Changes to a minibinder for an actinomycete DUF3224 protein

The target, a DUF3224 domain-containing protein from Actinomycetes: MRAESTFAVTAFEPIDYTSPITTGSPVGFAFMDKQFDGALIGRARTQFTSAFDPQTGVGTYVAMESFEGTLDGRRGAFNLAHSATTTGSDRLHPLVVIVPGSGTEELAGLTGTGQIAVHSDGTHRLSLDYELAAPTS

The 74-residue starting binder: DDDDEVVRELRRLIRLFVRLEQEARKLKGRERRRVRRKIKKLFKVIYLYYKKYPGNPRIRRNVAAFYFAFRFIF

Predicted starting complex, target first:
Amino acid sequence: MRAESTFAVTAFEPIDYTSPITTGSPVGFAFMDKQFDGALIGRARTQFTSAFDPQTGVGTYVAMESFEGTLDGRRGAFNLAHSATTTGSDRLHPLVVIVPGSGTEELAGLTGTGQIAVHSDGTHRLSLDYELAAPTS
Amino acid sequence: DDDDEVVRELRRLIRLFVRLEQEARKLKGRERRRVRRKIKKLFKVIYLYYKKYPGNPRIRRNVAAFYFAFRFIF
């Protein structure tokens, strides 16, 4: 099954953490809140870590995200892991995966993969290719 | 101290940025363009913190994480 959603960041809260190891790019940690609309309707809380150089535009992020709301009308929650690398204007090595076993309520047994895209107007989209366990009688 | 104050101000600017982004999504026409101009200016001001405080790891990491989140990928 395929789900198309948009989302907006509704909070961004950097965490006061300094890595004990200095590298060529600063490592950051932040919490985010997101609001989803479309096939996903609800909110998410994201743990976001990154190493990124704002001068070159090069870096990698890794996120663990918990969603709560509805997916195609089914109520529940699930976790989404995602990451990507950029060398300036690209999106390399993308990972978007529904964490197996994380679905609750009507989303129990949810699995899948996805994509995150940013449009030129700054709109963020999440596409999911997902499966639910087939009902048994 | 002065470093704590700068970090607090940066965090305040980041919160303002997020609030203005949400506001702009609800507006149309001239009002939306006015808010988007504020957002563009604020985005640049936040980047200037990265350049102004190169020896402050708290500033460097917060600006870098913010920029990645809102400009490039998340």
């Amino acid at each position: 099954m395929r789900a198309e959603s948009t989302f907006a960041v509704t909070a961004f809260e950097p965490i006061d953490y300094t890595s004990p190891i200095t590298t060529g790019s600063p490592v950051g940690f932040a919490f985010m809140d997101k609001q989803f609309d479309g096939a996903l309707i609800g909110r998410a809380r994201t743990q976001f870590t990154s190493a990124f150089d704002p001068q070159t535009g090069v870096g990698t992020y890794v996120a663990m995200e918990s969603f709560e709301g509805t997916l195609d009308g089914r109520r529940g929650a699930f976790n989404l892991a995602h990451s990507a690398t950029t060398t300036g204007s690209d999106r390399l090595h993308p990972l978007v995966v529904i964490v197996p076993g994380s679905g609750t309520e009507e989303l129990a047994g949810l699995t899948g993969t996805g994509q995150i895209a940013v449009h030129s107007d700054g709109t963020h989209r999440l596409s999911l290719d997902y499966e639910l366990a087939a009902p048994t009688s | 101290d002065d470093d704590d104050e700068v970090v607090r101000e940066l965090r305040r600017l980041i919160r303002l940025f997020v609030r203005l982004e949400q506001e702009a999504r609800k507006l149309k026409g001239r009002e939306r363009r006015r808010v988007r101009r504020k957002i563009k200016k604020l985005f640049k001001v936040i980047y200037l913190y990265y350049k102004k405080y190169p020896g402050n790891p708290r500033i460097r990491r917060n600006v870098a994480a913010f920029y990645f989140a809102f400009r490039f990928i998340f």

The site lay mainly on the target's strands, where Phe12, Phe48, Phe52 and Tyr61 offered an aromatic surface, bordered by loops carrying Asp16, Pro54 and Arg91. The binder covered it chiefly with helix 3 and its tail, while helix 1 ran along target residues 8 to 14. All structures and outcomes here were computed by prediction, not measured in an assay. Each trial changed several binder residues in the running best, initially the starting design.

1. Val18Tyr, Tyr67Phe and Ile73His made the modelled interaction much weaker. In the binder's tail, Ile73 had packed against target Tyr61 and Arg91, whereas histidine found no steady partner. Tyr18 spread along target residues 9 to 12 and Phe67 met target Pro54, but binder Tyr47 lost that proline. The larger side chain on helix 1 may have shifted the fit.

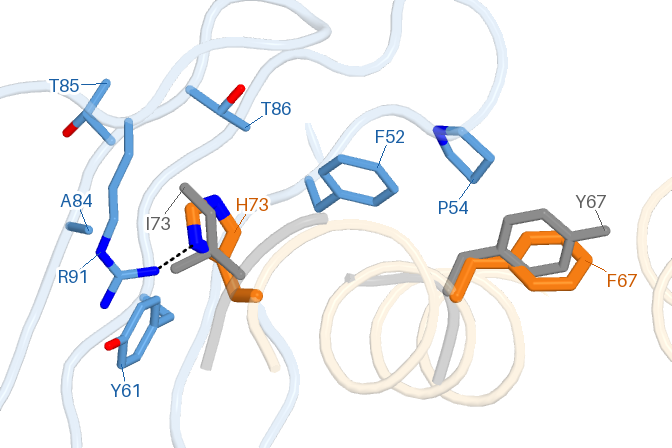
Ile73His and Tyr67Phe near target Phe52, Pro54, Tyr61 and Arg91, with old side chains gray, new ones orange and target residues blue. Here and below, any dashes link polar atoms that lie close in one sampled model; some don't hold up in repeat predictions, and the text doesn't count them.

2. With Tyr50Trp, Pro57Gly and Phe74Val, the modelled interaction grew stronger. The terminal valine touched less than phenylalanine had, but kept target Met32 and Phe48, reached Tyr61 and hydrogen-bonded through its backbone to Lys34. A compact hydrophobic residue may have let the tail settle better. On helix 2, Trp50 kept target Pro54 and traded Gln55 for Pro26, while Gly57 gave up target Thr18. All three changes were carried forward.

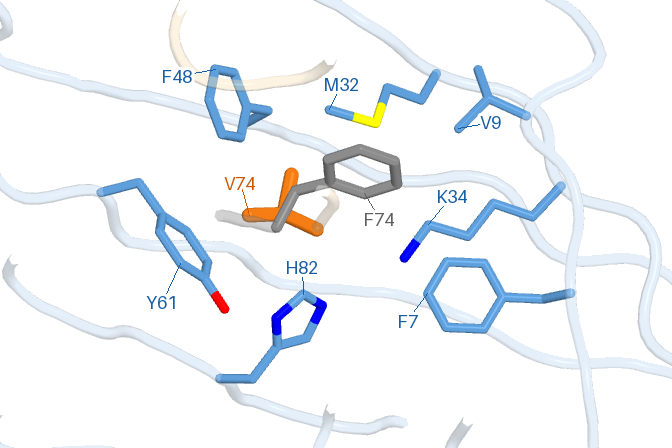
Phe74Val beside target Met32, Lys34, Phe48 and Tyr61.

3. Arg25His, Arg36Asn and Ala64Asn weakened the modelled interaction. On helix 3, Asn64 kept alanine's contact with target Pro54 and added packing and a hydrogen bond at Phe52. His25 only grazed target Ala8, against which arginine had packed, and position 36 had no steady partner either way. These contacts did not clearly explain the decline.

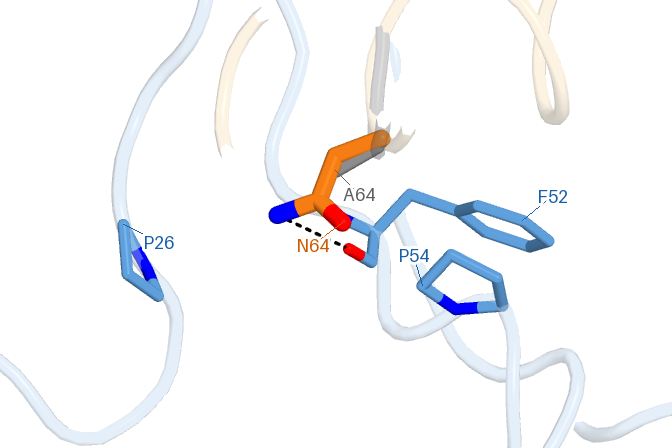
Ala64Asn near target Pro26, Phe52 and Pro54.

4. The modelled interaction was also weaker after Arg11His, Phe68Leu and Phe70His. His11 packed on target Pro14 but lacked arginine's salt bridge to Asp16. Leu68 retained target Phe48, Phe52 and Tyr61, covering less than phenylalanine had. His70 kept target Phe12 but lost Val9, and its polar ring plausibly suited that hydrophobic patch poorly.

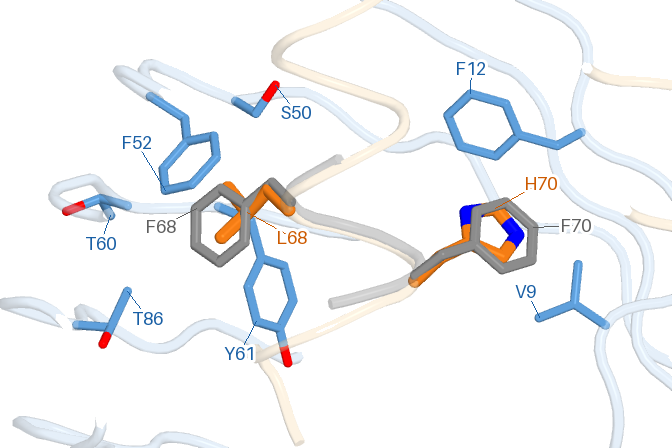
Phe68Leu and Phe70His with target Val9, Phe12, Phe52 and Tyr61.

5. Arg58Lys, Arg61Leu, Phe68Tyr and Val74Glu left the modelled interaction far weaker. Lys58 lost the salt bridge to target Asp16, and leucine could not reproduce the hydrogen bonds from binder Arg61 to target Tyr17 and Thr18. Glu74 left valine's hydrophobic site, probably because a charge is costly to bury there. Tyr68 gained a hydrogen bond to the backbone of target Ala84, but binder Phe72 lost much of its packing in that same area.

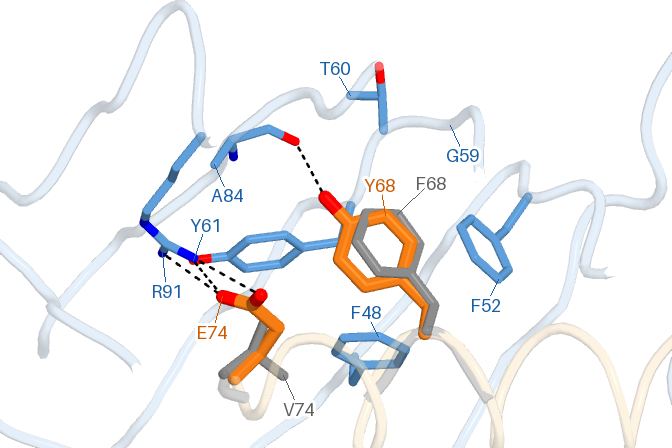
Phe68Tyr and Val74Glu with target Phe48, Phe52, Tyr61 and Ala84.

6. Ile14Leu, Arg61Tyr and Ala64His weakened the modelled interaction greatly. The variant could not be placed reliably on the target, so its contacts were unknown. The original residues had met target Phe12, the Tyr17–Thr18 loop and Pro54, respectively. Two new rings a turn apart on helix 3 may have been hard to accommodate.

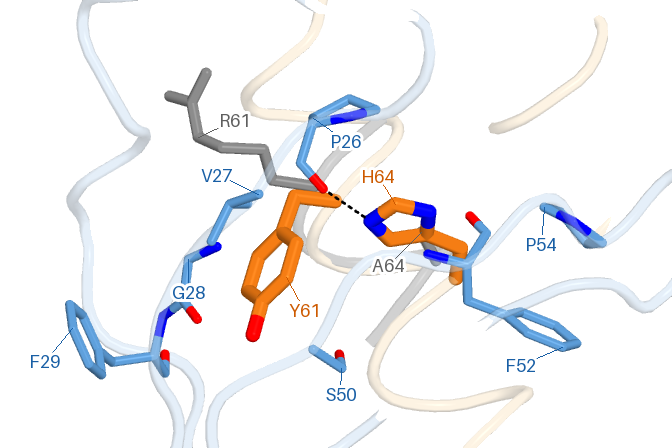
Arg61Tyr and Ala64His near target Pro26, Val27, Phe52 and Pro54.

7. Phe70Gln, Phe72Glu and Val74Gln gave a weaker modelled interaction. Gln70 lost target Val9 and Phe12, and Gln74 lost Met32, Phe48 and Tyr61. Glu72 formed a salt bridge with target Arg91 but gave up phenylalanine's packing on Ala84 and Thr86. The ion pair apparently could not repay the loss of so much hydrophobic contact.

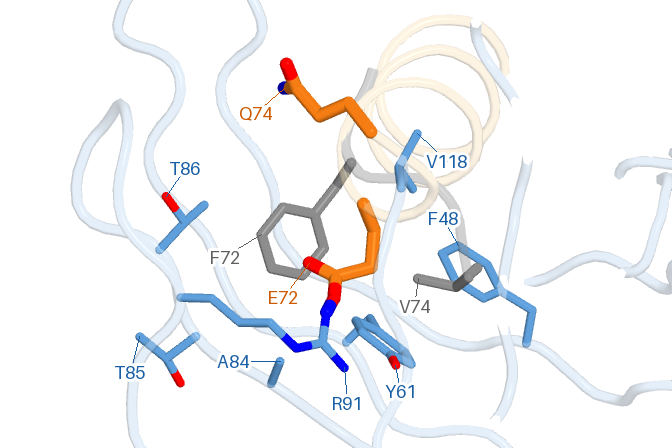
Phe72Glu and Val74Gln with target Phe48, Tyr61, Arg91 and Val118.

8. After Arg60His, Ala64Gln and Phe70Tyr, the modelled interaction weakened sharply. Gln64 left target Pro54 for Phe52 and hydrogen-bonded to the backbone at Pro26 and Ser50, while position 60 lost only a glancing contact. Tyr70 no longer engaged target Val9 or Phe12, suggesting again that this patch disfavored a polar group, even a single hydroxyl.

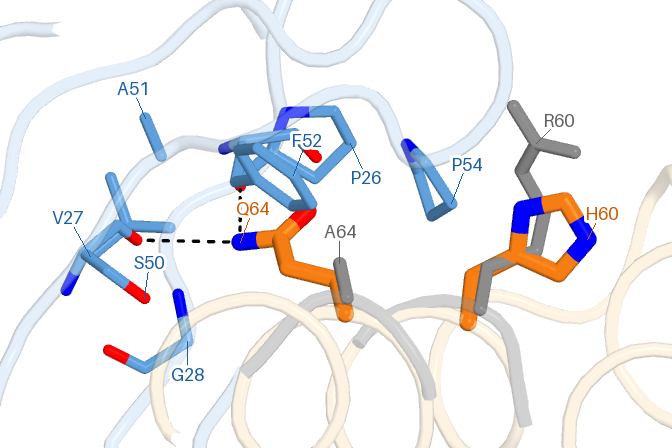
Ala64Gln and Arg60His near target Pro26, Ser50, Phe52 and Pro54.

9. Gln22Ala, Arg36Gln and Ala64Glu left the modelled interaction essentially unchanged, and the running best stood. Glu64 packed against target Pro54 as alanine had, so this position could accept a longer, charged side chain. Ala22 lost target Thr10, and position 36 remained unengaged. Binder Arg61 also lost its hydrogen bonds to target Tyr17 and Thr18, which were therefore not indispensable.

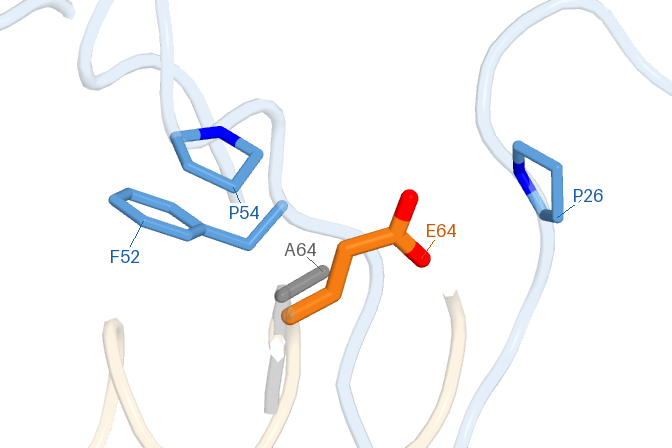
Ala64Glu beside target Pro26, Phe52 and Pro54.

10. Ala64Leu, Ala65Lys, Phe68Met and Phe72Met produced a much weaker modelled interaction. No dependable binding arrangement emerged. The changes enlarged two alanines that had faced target Pro54 and Gly28, and replaced two rings that had packed on target Tyr61. With so much of the contact face of helix 3 altered, no single cause could be identified.

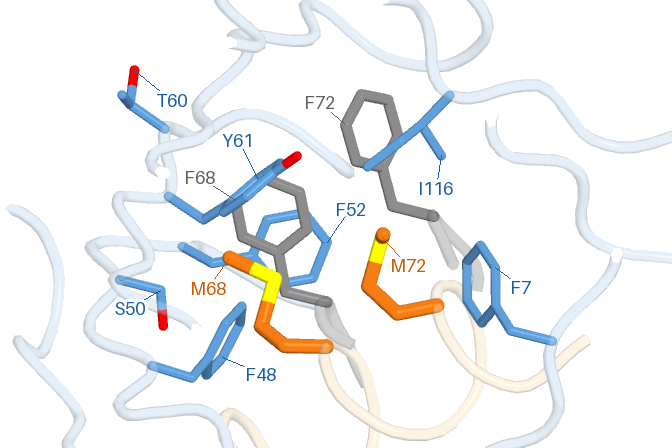
Phe68Met and Phe72Met, laid onto the earlier design's pose, near target Phe48, Phe52 and Tyr61.

11. The modelled interaction held about level with Arg61Lys, Ala64Ser, Phe70Leu and Arg71His, which were not kept. Leu70 preserved phenylalanine's contacts with target Val9 and Phe12, suggesting that hydrophobicity mattered more there than aromaticity. Lys61, like arginine, donated hydrogen bonds to the target loop, here to the backbone of Ile15 and Tyr17. Ser64 traded target Pro54 for Pro26 and a hydrogen bond at Phe52, and His71 gave up only marginal contacts.

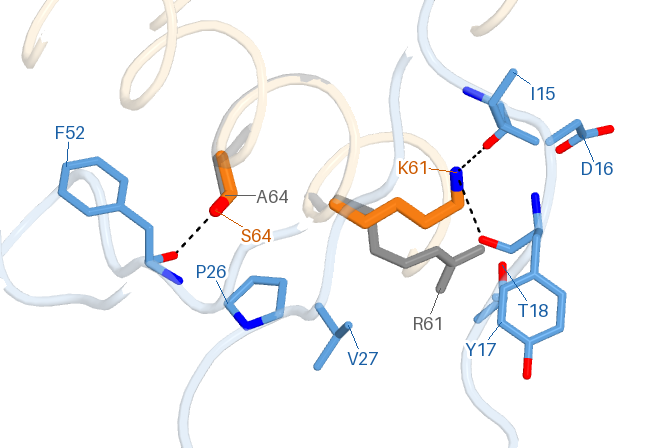
Arg61Lys and Ala64Ser with target Ile15, Tyr17, Thr18, Pro26 and Phe52.

12. Tyr47Leu, Arg58Asn, Ala65Leu and Phe66Ile made little difference to the modelled interaction and were set aside. Where Ala65 had touched only target Gly28, leucine also reached Phe12, Pro14, Phe29, Ala30 and Phe48. However, Leu47, Asn58 and Ile66 all but lost their predecessors' partners, target Pro54, Asp16 and Phe12, respectively. Gains and losses may have cancelled.

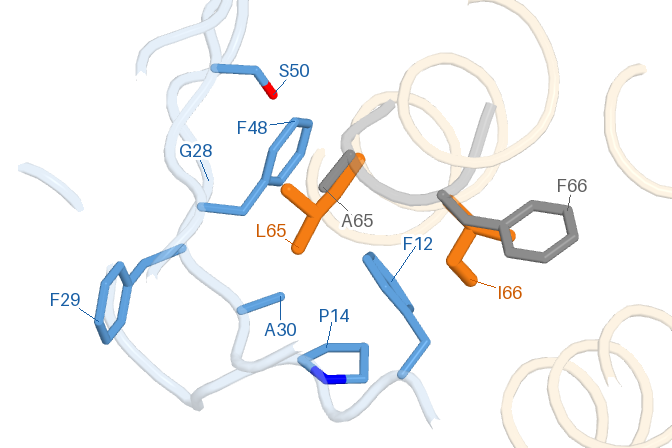
Ala65Leu and Phe66Ile among target Phe12, Pro14, Gly28 and Phe48.

13. Tyr67Leu, Phe68Gly and Phe72His weakened the modelled interaction. Gly68 scarcely touched the aromatic surface that phenylalanine had covered, probably leaving a cavity, and glycine also tends to destabilize a helix. His72 left target Tyr61 and Ala84 and turned toward Gly88. Leu67 kept target Pro54 and added Phe52, so it seemed the least likely cause.

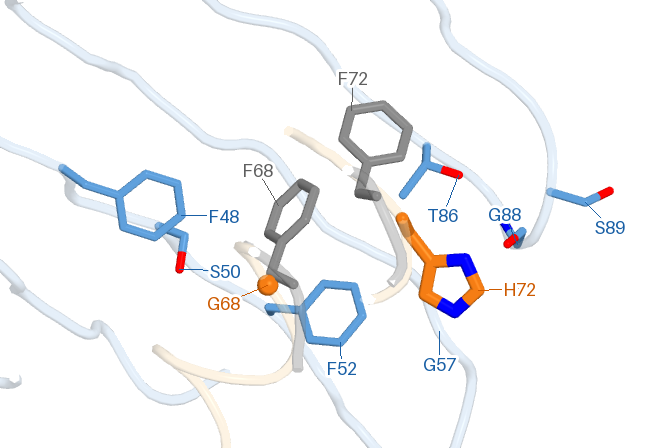
Phe72His and Phe68Gly near target Phe48, Phe52, Thr86 and Gly88.

14. Arg61Lys, Ala64Trp and Ile73Tyr resulted in a far weaker modelled interaction. Tyr73 moved from isoleucine's site at target Phe7, Val118 and His124 to Met32, Lys34, Phe48 and Tyr61, and binder Val74 lost Lys34 and Phe48. Likewise, Trp64 spread around target Pro54 while binder Trp50 lost it. The large rings appeared to displace their neighbors. Lys61 retained arginine's hydrogen-bonding partners.

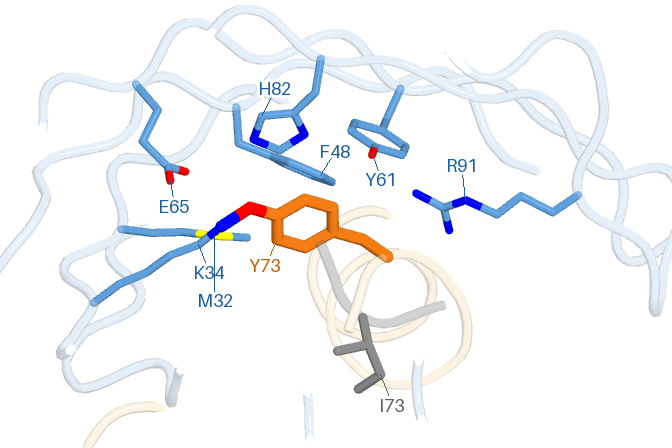
Ile73Tyr among target Met32, Lys34, Phe48, Tyr61 and His82.

15. Asn62Phe, Tyr67Met and Ile73Gly strengthened the modelled interaction. Phe62 extended asparagine's contact with target Pro14 to Ile15 and Asp16, and the flexible Met67 packed on Phe52 as well as Pro54. Binder Arg61 replaced Arg11 in a salt bridge to target Asp16. Gly73 shed isoleucine's packing but kept the backbone hydrogen bond to target Arg91, so the tail may have needed freedom here more than bulk. This variant became the running best.

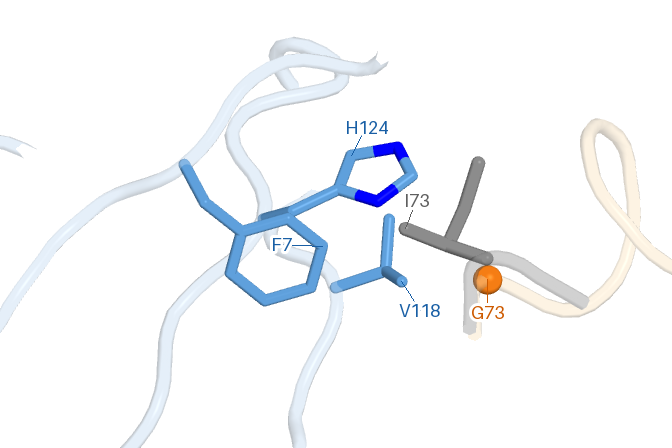
Ile73Gly near target Phe7, Val118 and His124.

16. With Phe66Gln, Ala69Ser and Arg71Leu, the modelled interaction became much weaker. Gln66 still met target Phe12, and Ser69 still met Phe12 and Phe48, but polar groups now lay against these rings, probably at a cost in desolvation. Leu71 lost arginine's packing on target Phe52 and its hydrogen bond to the Pro54 backbone.

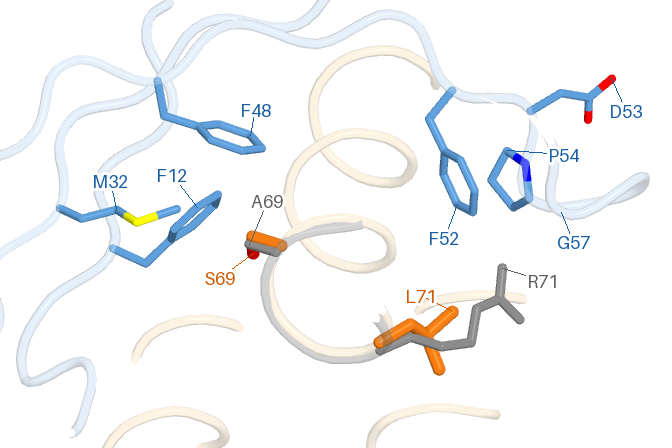
Ala69Ser and Arg71Leu with target Phe12, Phe48, Phe52 and Pro54.

17. Arg58His, Phe68Leu and Phe72Leu left the modelled interaction about where it was, and none was adopted. His58 replaced the salt bridge to target Asp16 with a hydrogen bond. Leu68 covered less than phenylalanine but held target Phe52, Thr60 and Tyr61, and Leu72 retained all its predecessor's partners. Aliphatic side chains could apparently serve at both positions.

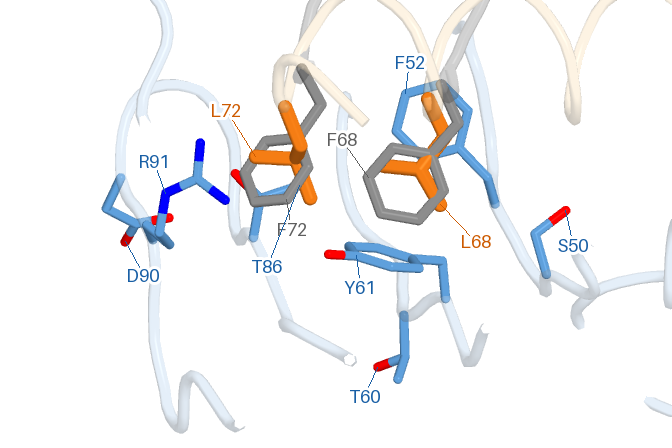
Phe68Leu and Phe72Leu against target Phe52, Thr60, Tyr61, Thr86 and Arg91.

18. Arg25His, Arg32Lys, Phe68Leu and Phe72Met made the modelled interaction stronger. Leu68 packed as in trial 17, and Met72 kept phenylalanine's contacts with target Tyr61, Ala84, Thr86 and Arg91. His25, unlike in trial 3, extended from target Ala8 to Thr6 and Phe7. On helix 2, Lys32 touched target Asp121 and hydrogen-bonded to Thr123, where arginine had had no steady partner. These peripheral contacts may have helped, although no change was tested alone. All four were kept.

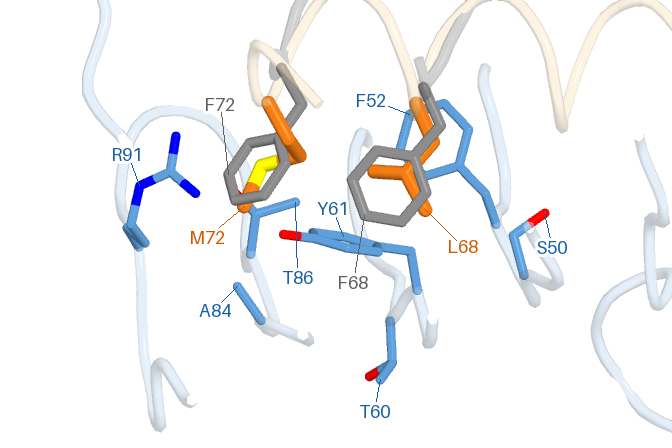
Phe68Leu and Phe72Met against target Phe52, Tyr61, Ala84, Thr86 and Arg91.

The best design combined the changes of trials 2, 15 and 18. Its modelled interaction was far stronger than the starting design's, and its interface was predicted with confidence.

The final sequence: DDDDEVVRELRRLIRLFVRLEQEAHKLKGREKRRVRRKIKKLFKVIYLYWKKYPGNGRIRRFVAAFMLAFRMGV

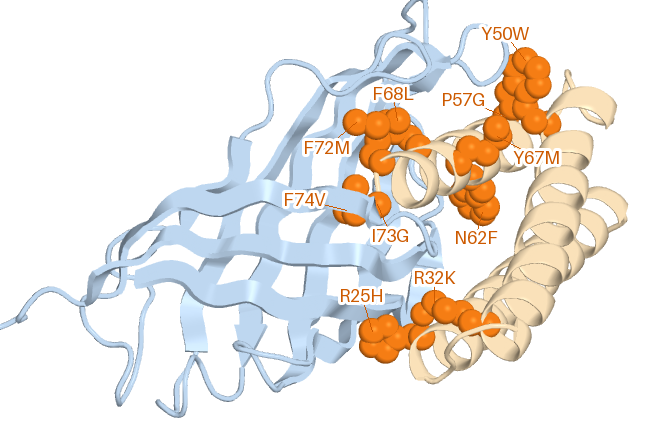
The final complex, with the target pale blue, the binder pale orange and side chains that differ from the start as orange spheres.

For this target, the predictions favored a hydrophobic face on binder helix 3 and the tail: Leu or Phe at 68 and Met, Leu or Phe at 72 over target Tyr61, Phe or Leu at 70 against Val9 and Phe12, alanine at 69, and valine at 74 against Met32 and Phe48. The best design also used Phe62 on target Pro14, Phe66 on Phe12, Trp50, Ala64 and Met67 around Pro54, and glycine at 73. At the margins, the predictions favored hydrogen-bond donors at binder positions 58 and 61 for the target's Asp16–Thr18 loop, with His25 and Lys32 as possible additions. They argued against polar replacements at 66, 69, 70, 72 and 74, glycine at 68, and rings at 64 or 73, although each of these was tested only alongside other changes.